A phenylalanine in a surface loop marks one side of the binding site on the bacterial sulfur carrier protein ThiS; the rest includes a lone cysteine and a strand bearing both acidic and aliphatic side chains. All structures and binding outcomes here are computed predictions rather than measurements.

Target sequence: MQSQMEIKIHINGKPSTFKETLSIDQLLSELGYKDHFVAVAVNSQCILRKNYGTHQIQSADEIEILAPMAGG

Starting minibinder, 92 residues: SSPAAAQAALEAYLAYNLRRKVELIIEVVIGMLLSDSPKVKEELKKEAEEKLKGFDKMYKIIAKQVKSPESKKIVEELKKKGDALKSVLKAN

Co-folded model of the target and the binder:
Amino acid sequence: MQSQMEIKIHINGKPSTFKETLSIDQLLSELGYKDHFVAVAVNSQCILRKNYGTHQIQSADEIEILAPMAGG
Amino acid sequence: SSPAAAQAALEAYLAYNLRRKVELIIEVVIGMLLSDSPKVKEELKKEAEEKLKGFDKMYKIIAKQVKSPESKKIVEELKKKGDALKSVLKAN
């Protein structure tokens, strides 16, 4: 990355800040979803799993991570 | 046991029930996404769609009853999850 730009997003309704933009895959890893099968929507639009590695999250994005209940 | 305390307890109960509905729908949708059977995927999709209609009805009732900013924020967060689930069903 040529420059570092802080991004401010909402994840499941909670504000979060990251030092730089990241892909959905990277976000899921940062949040501890690495071993979970989840669905993701950005700004109320589903992102297909095949695009998780290339979809770059933008500042002001509203991200919904749809994960089943833990342990079951 | 004041009227304000009773209202707060009601709002917590309503938000909890709405959250439970969303959580059940998420499990159905994840099961749909994981299925290798086109017939099972379609059945789970229909189930999720029917449950989302019930969620929407419950949301509309609850949204009129919650007063506190805290409860409204929770209820609207759950509505956004419902909208995300609809988008997943449309795309898959």

The binder's first helix lays Ile26, Ile30, Leu33 and Leu34 across the target's Phe37, Val38, Leu66 and Ala67. Its third helix pairs Lys80 and Lys81 with target Glu62 and Glu64, then gathers Ser87, Val88 and Ala91 around target Cys46. Each mutant is made from, and compared with, the working design, meaning the best so far.

The first mutant, with valine in place of Leu34 and leucine in place of Glu77, is predicted to be neutral. Valine keeps the contact with target Phe37, while Leu77 only grazes target Asn12 and Gly13, where glutamate rested against Asn12. Neither original side chain seems essential, and the working design is unchanged.

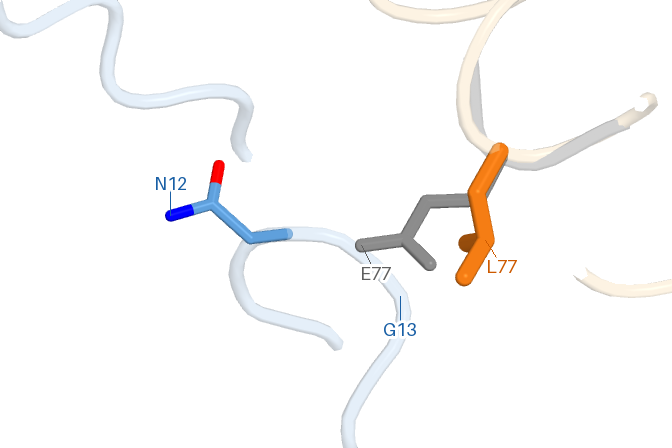
Leucine in place of Glu77 near target Asn12 and Gly13, with the old side chain gray, the new one orange and target residues blue. Throughout, dashed lines are the polar contacts of just the one model drawn; the text goes by what most predictions agree on, which may be fewer bonds.

With asparagine in place of Glu77 and lysine in place of Asp83, predicted affinity rises sharply. The contacts do not explain this: Asn77 merely brushes target Asn12 and Gly13, and position 83 stays marginal to target Ser44. A more positive helix may suit the target's acidic strand, although removing the charge at 77 brought no gain in the previous pair. Both mutations enter the working design.

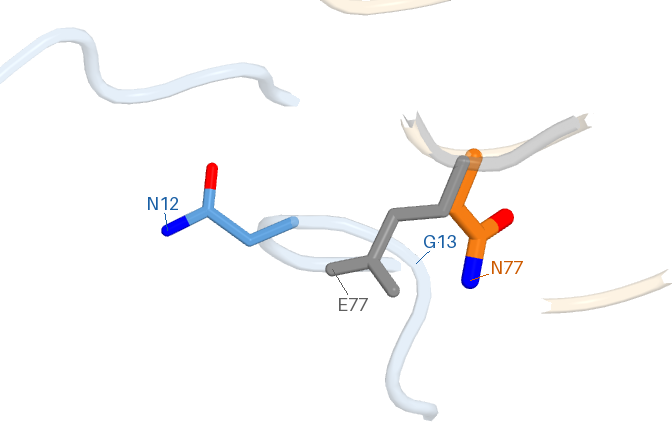
Asparagine in place of Glu77, beside target Asn12 and Gly13.

Tyrosine in place of Ile26 with tryptophan in place of Glu27 is predicted to be strongly deleterious. Ile26 lay against target Leu66 and Ala67, and Glu27 skimmed target Pro68 and Met69. The mutant cannot be placed reliably, perhaps because this stretch lacks room for two aromatic rings.

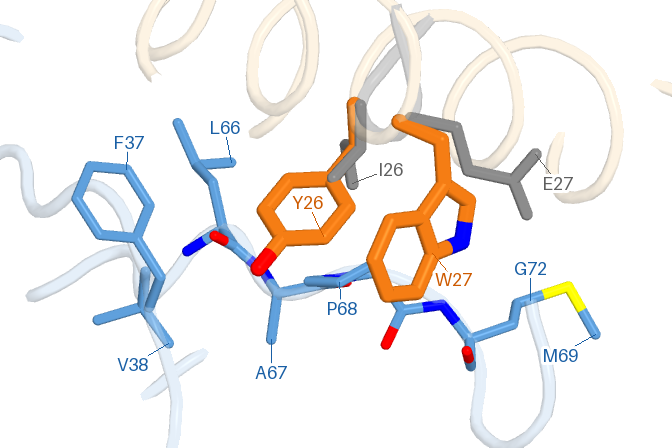
Tyrosine in place of Ile26 and tryptophan in place of Glu27, overlaid on the earlier pose near target Phe37 and Leu66 to Met69.

Alanine in place of Leu33 and threonine in place of Ser87 make predicted affinity fall steeply. The binder shifts: position 33 moves from target Phe37 to Cys46, and Thr87 lacks serine's hydrogen bonds to the target backbone at Ser44 and Cys46. New packing elsewhere, including Leu34 against target Arg49, apparently cannot offset these changes and the loss of the binder's Lys80 salt bridge and Lys81 hydrogen bonds.

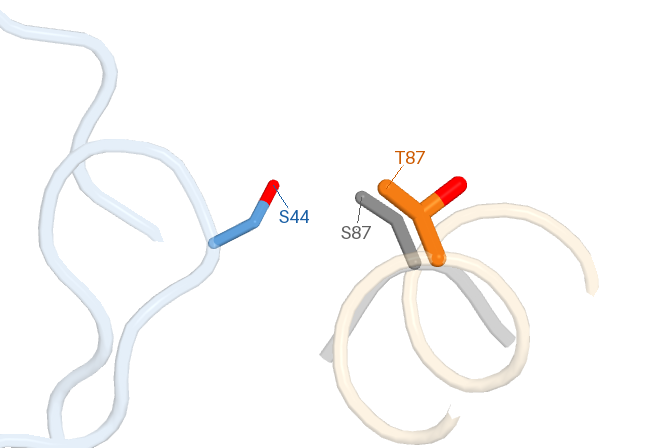
Threonine in place of Ser87 near target Ser44, with the old binder overlaid on the new pose.

For asparagine in place of Lys83 and isoleucine in place of Val88, the predicted loss is also large. Both positions keep their target neighbors, Ser44 and Cys46, but Lys81 loses its hydrogen bond to the target's Ile65 backbone and Ala84 leaves target Leu66. The extra bulk at 88 may lift the helix, or the lost charge may matter.

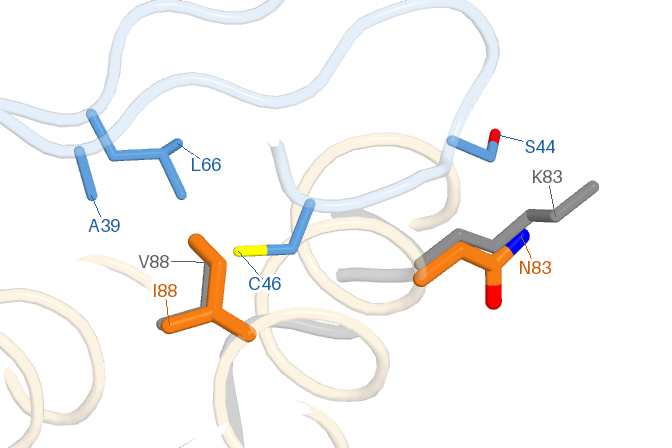
Isoleucine in place of Val88 and asparagine in place of Lys83, with target Ala39, Ser44, Cys46 and Leu66.

Serine in place of Ala84 with alanine in place of Ser87 is predicted to be deleterious. Ser84 still meets target Glu64 but no longer Leu66. Ala87 retains only target Gln45 and has no hydroxyl to offer the loop's backbone, so lost packing and lost hydrogen bonds could both contribute.

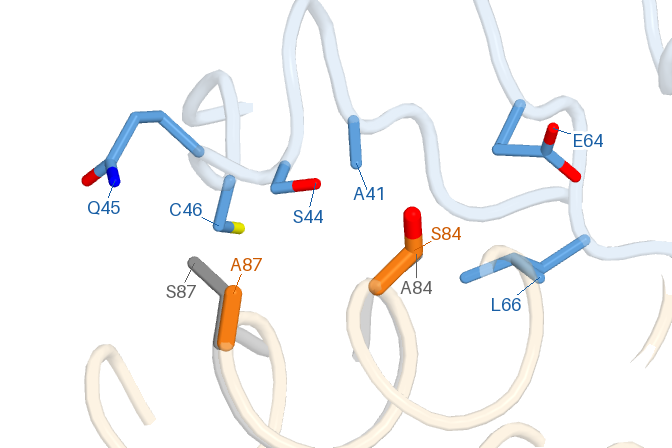
Alanine in place of Ser87 and serine in place of Ala84, with target Ser44 to Cys46, Glu64 and Leu66.

With glutamate in place of Leu33 and serine in place of Ala91, predicted affinity falls sharply, and no dependable binding mode emerges. The original residues covered target Phe37 and Cys46, respectively, and these largely nonpolar surfaces probably repay little of the cost of stripping water from polar groups.

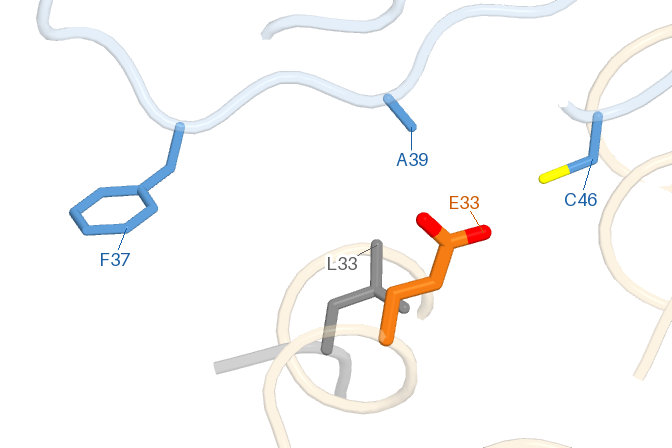
Glutamate in place of Leu33, with target Phe37, Ala39 and Cys46.

Leucine in place of Ile26 plus lysine in place of Glu27 is predicted to be highly deleterious. The complex is too uncertain to show what becomes of their contacts along target Leu66 to Met69. Isoleucine's branching may matter, but its effect cannot be separated from the charge reversal.

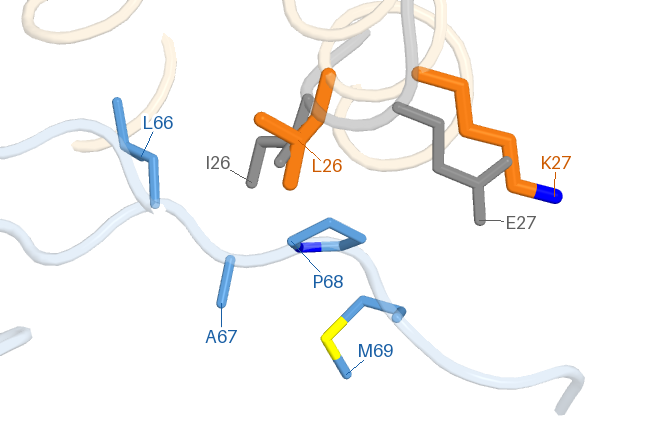
Leucine in place of Ile26 and lysine in place of Glu27, along target Leu66 to Met69.

Methionine in place of Ile30 and tyrosine in place of Leu34 bring a large fall in predicted affinity. Position 30 trades target Phe37 and Val38 for Leu66 and Pro68, while Tyr34 keeps target Phe37 and hydrogen bonds to the Val38 backbone. However, Ile26 loses target Leu66 and Leu33 loses target Phe37, suggesting that the longer side chains displace their neighbors.

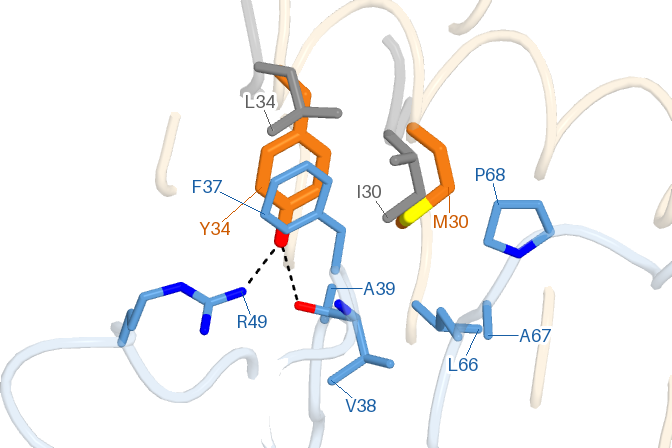
Methionine in place of Ile30 and tyrosine in place of Leu34, with target Phe37, Val38, Leu66 and Pro68.

The mutant with threonine in place of Leu34 and asparagine in place of Ala84 is predicted to bind far more weakly, and its position is unresolved. Ala84 sat close against target Glu64 and Leu66, where an amide may not fit. Threonine also offers target Phe37 less nonpolar surface, although similarly shaped valine was tolerated.

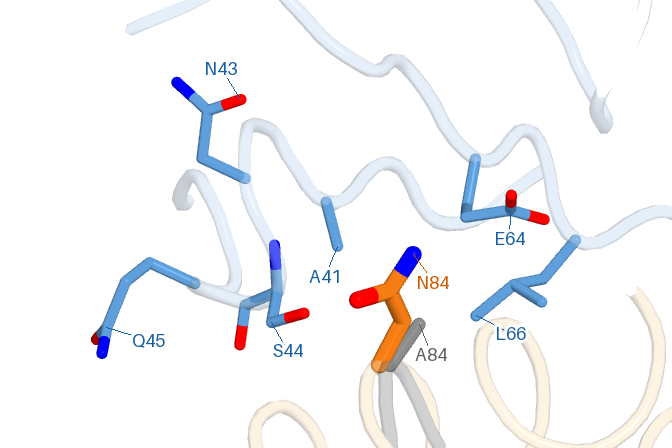
Asparagine in place of Ala84, overlaid on the earlier pose near target Ala41, Ser44, Glu64 and Leu66.

Arginine in place of Leu33 with glutamine in place of Lys80 is predicted to be strongly deleterious. Arg33 meets target Ala39 instead of Phe37, and neutral Gln80 cannot form the salt bridge to target Glu62. Ser87 also loses its bond to the target's Ser44 backbone, so both helices appear to loosen.

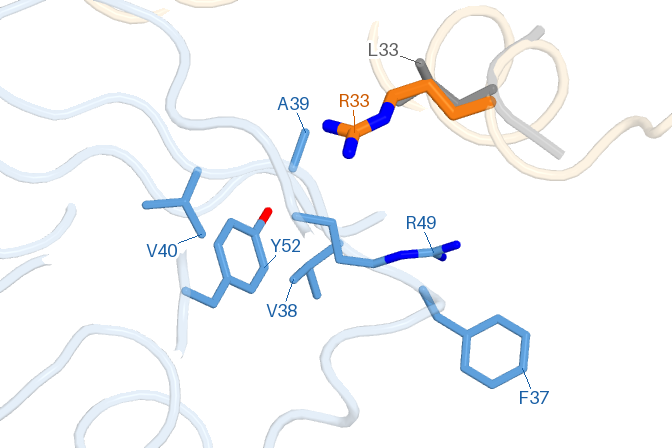
Arginine in place of Leu33, with target Phe37 to Val40, Arg49 and Tyr52.

Leucine in place of Ile30 with lysine in place of Leu34 is predicted to be beneficial. Leu30 keeps target Phe37 and Val38 and adds Ala67 and Pro68, bridging two segments where methionine exchanged one for the other. Lys34 still lies against target Phe37, presumably through its methylene chain. The wider packing is a plausible cause, though neither mutation is tested alone, and both join the working design.

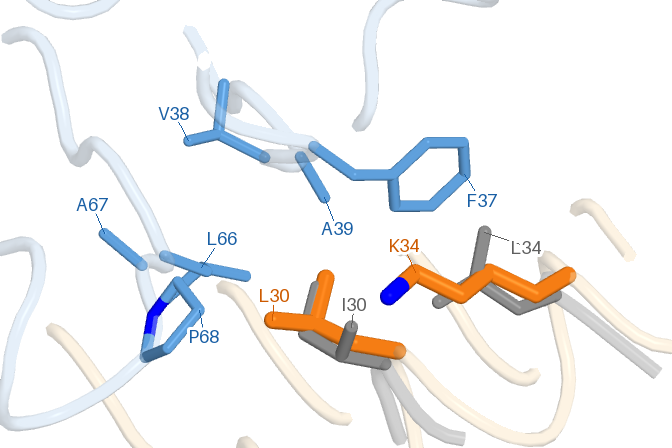
Leucine in place of Ile30 and lysine in place of Leu34, with target Phe37, Val38, Ala67 and Pro68.

With alanine in place of Leu30 and lysine in place of Asn77, predicted affinity falls steeply and the binder has no clear placement. A methyl group is unlikely to span target Phe37 and Pro68 as leucine did. Asn77 had only glancing contact with target Asn12 and Gly13, but its replacement may also contribute.

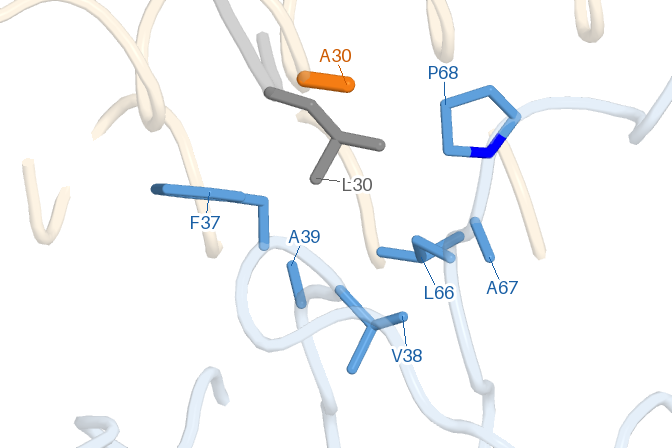
Alanine in place of Leu30, with target Phe37, Val38, Ala67 and Pro68.

Tryptophan in place of Lys34 and methionine in place of Ser87 are together predicted to be severely deleterious, leaving no trustworthy complex. Methionine cannot reproduce the hydroxyl's bond to the target's Cys46 backbone, and tryptophan may crowd target Phe37.

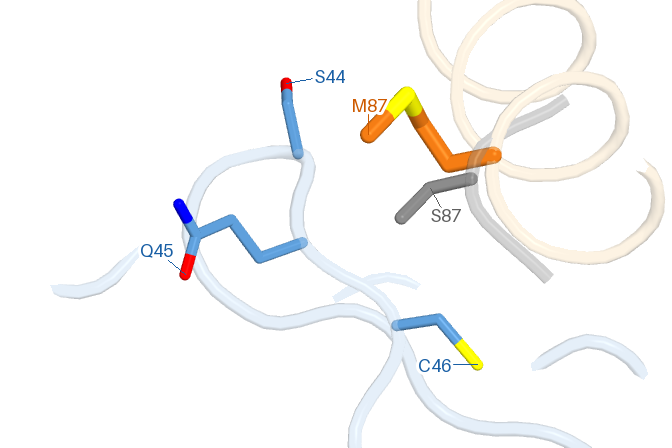
Methionine in place of Ser87, beside target Ser44, Gln45 and Cys46.

Given arginine in place of Leu30 and glutamate in place of Lys81, predicted affinity again falls greatly. No reliable structure results, but chemistry suggests two causes. Arginine brings charge to a nonpolar patch, and glutamate would face target Glu64 with like charge, where lysine formed a salt bridge and also bonded to target Asn12 and Ile65.

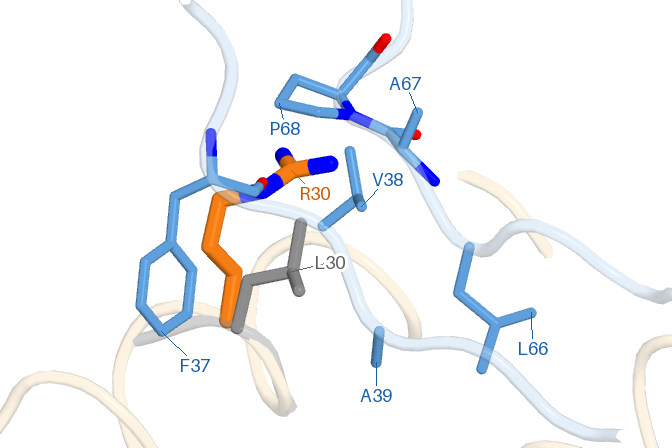
Arginine in place of Leu30, overlaid on the earlier pose among target Phe37 to Ala39 and Leu66 to Pro68.

Arginine in place of Lys34 with glutamate in place of Val88 is predicted to be highly deleterious, and the binding geometry is uncertain. Arginine resembles the lysine that lay against target Phe37, so suspicion falls more on the carboxylate replacing valine's nonpolar contact with target Cys46.

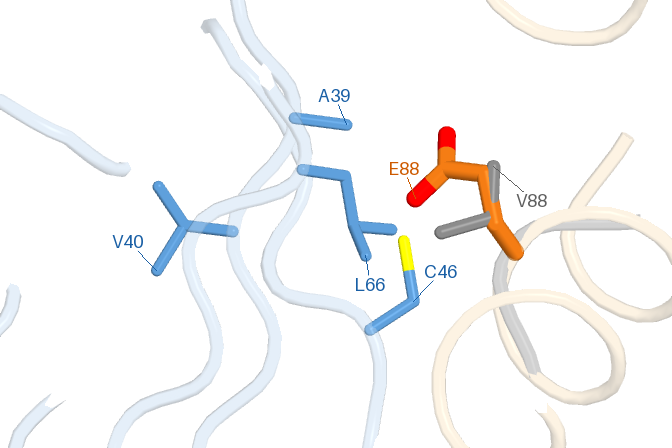
Glutamate in place of Val88, overlaid on the earlier pose near target Ala39, Val40, Cys46 and Leu66.

Pairing arginine in place of Lys80 with glutamate in place of Val88 also makes predicted affinity fall sharply. The salt bridge from position 80 switches from target Glu62 to Glu64. Glu88 still touches target Cys46, but binder Ala91 no longer does. Both Glu88 mutants fare poorly, consistent with a penalty for burying charge, although neither isolates it.

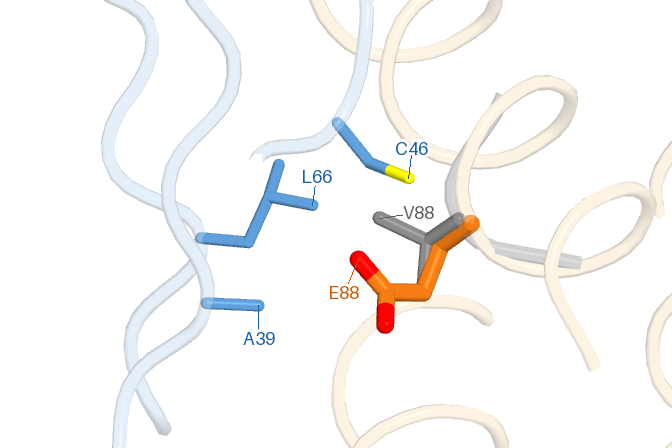
Glutamate in place of Val88, with target Ala39, Cys46 and Leu66.

The best design overall carries Leu30, Lys34, Asn77 and Lys83. Its interface is modelled with confidence, and its predicted affinity is far above that of the starting design.

Final sequence: SSPAAAQAALEAYLAYNLRRKVELIIEVVLGMLKSDSPKVKEELKKEAEEKLKGFDKMYKIIAKQVKSPESKKIVENLKKKGKALKSVLKAN

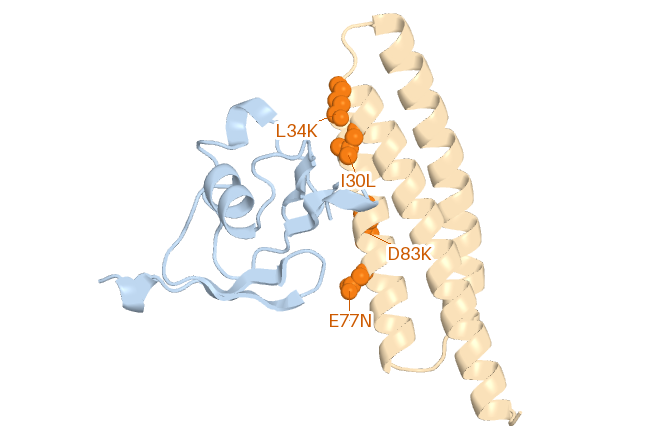
The whole final complex, with the target pale blue, the binder pale orange and side chains that differ from the start as orange spheres.

The predictions favor a binder that covers the target's Phe37 and Leu66 to Pro68 with branched aliphatic side chains: isoleucine at 26 and leucine at 30 and 33. Binder position 34 is more permissive, accepting leucine, valine or lysine. On the third helix they favor lysines at 80 and 81 for target Glu62 and Glu64, a small alanine at 84, a serine at 87 to bond with the target backbone, and compact nonpolar residues at 88 and 91 around target Cys46. Asn77 and Lys83 are favored as a pair at the binder's rim. Because the mutations come in pairs, individual preferences remain inferences, but the predictions argue against aromatic bulk on the first helix's binding face, alanine or charged residues at 30 and 33, acidic residues at 81 and 88, and any of the tested replacements for Ser87.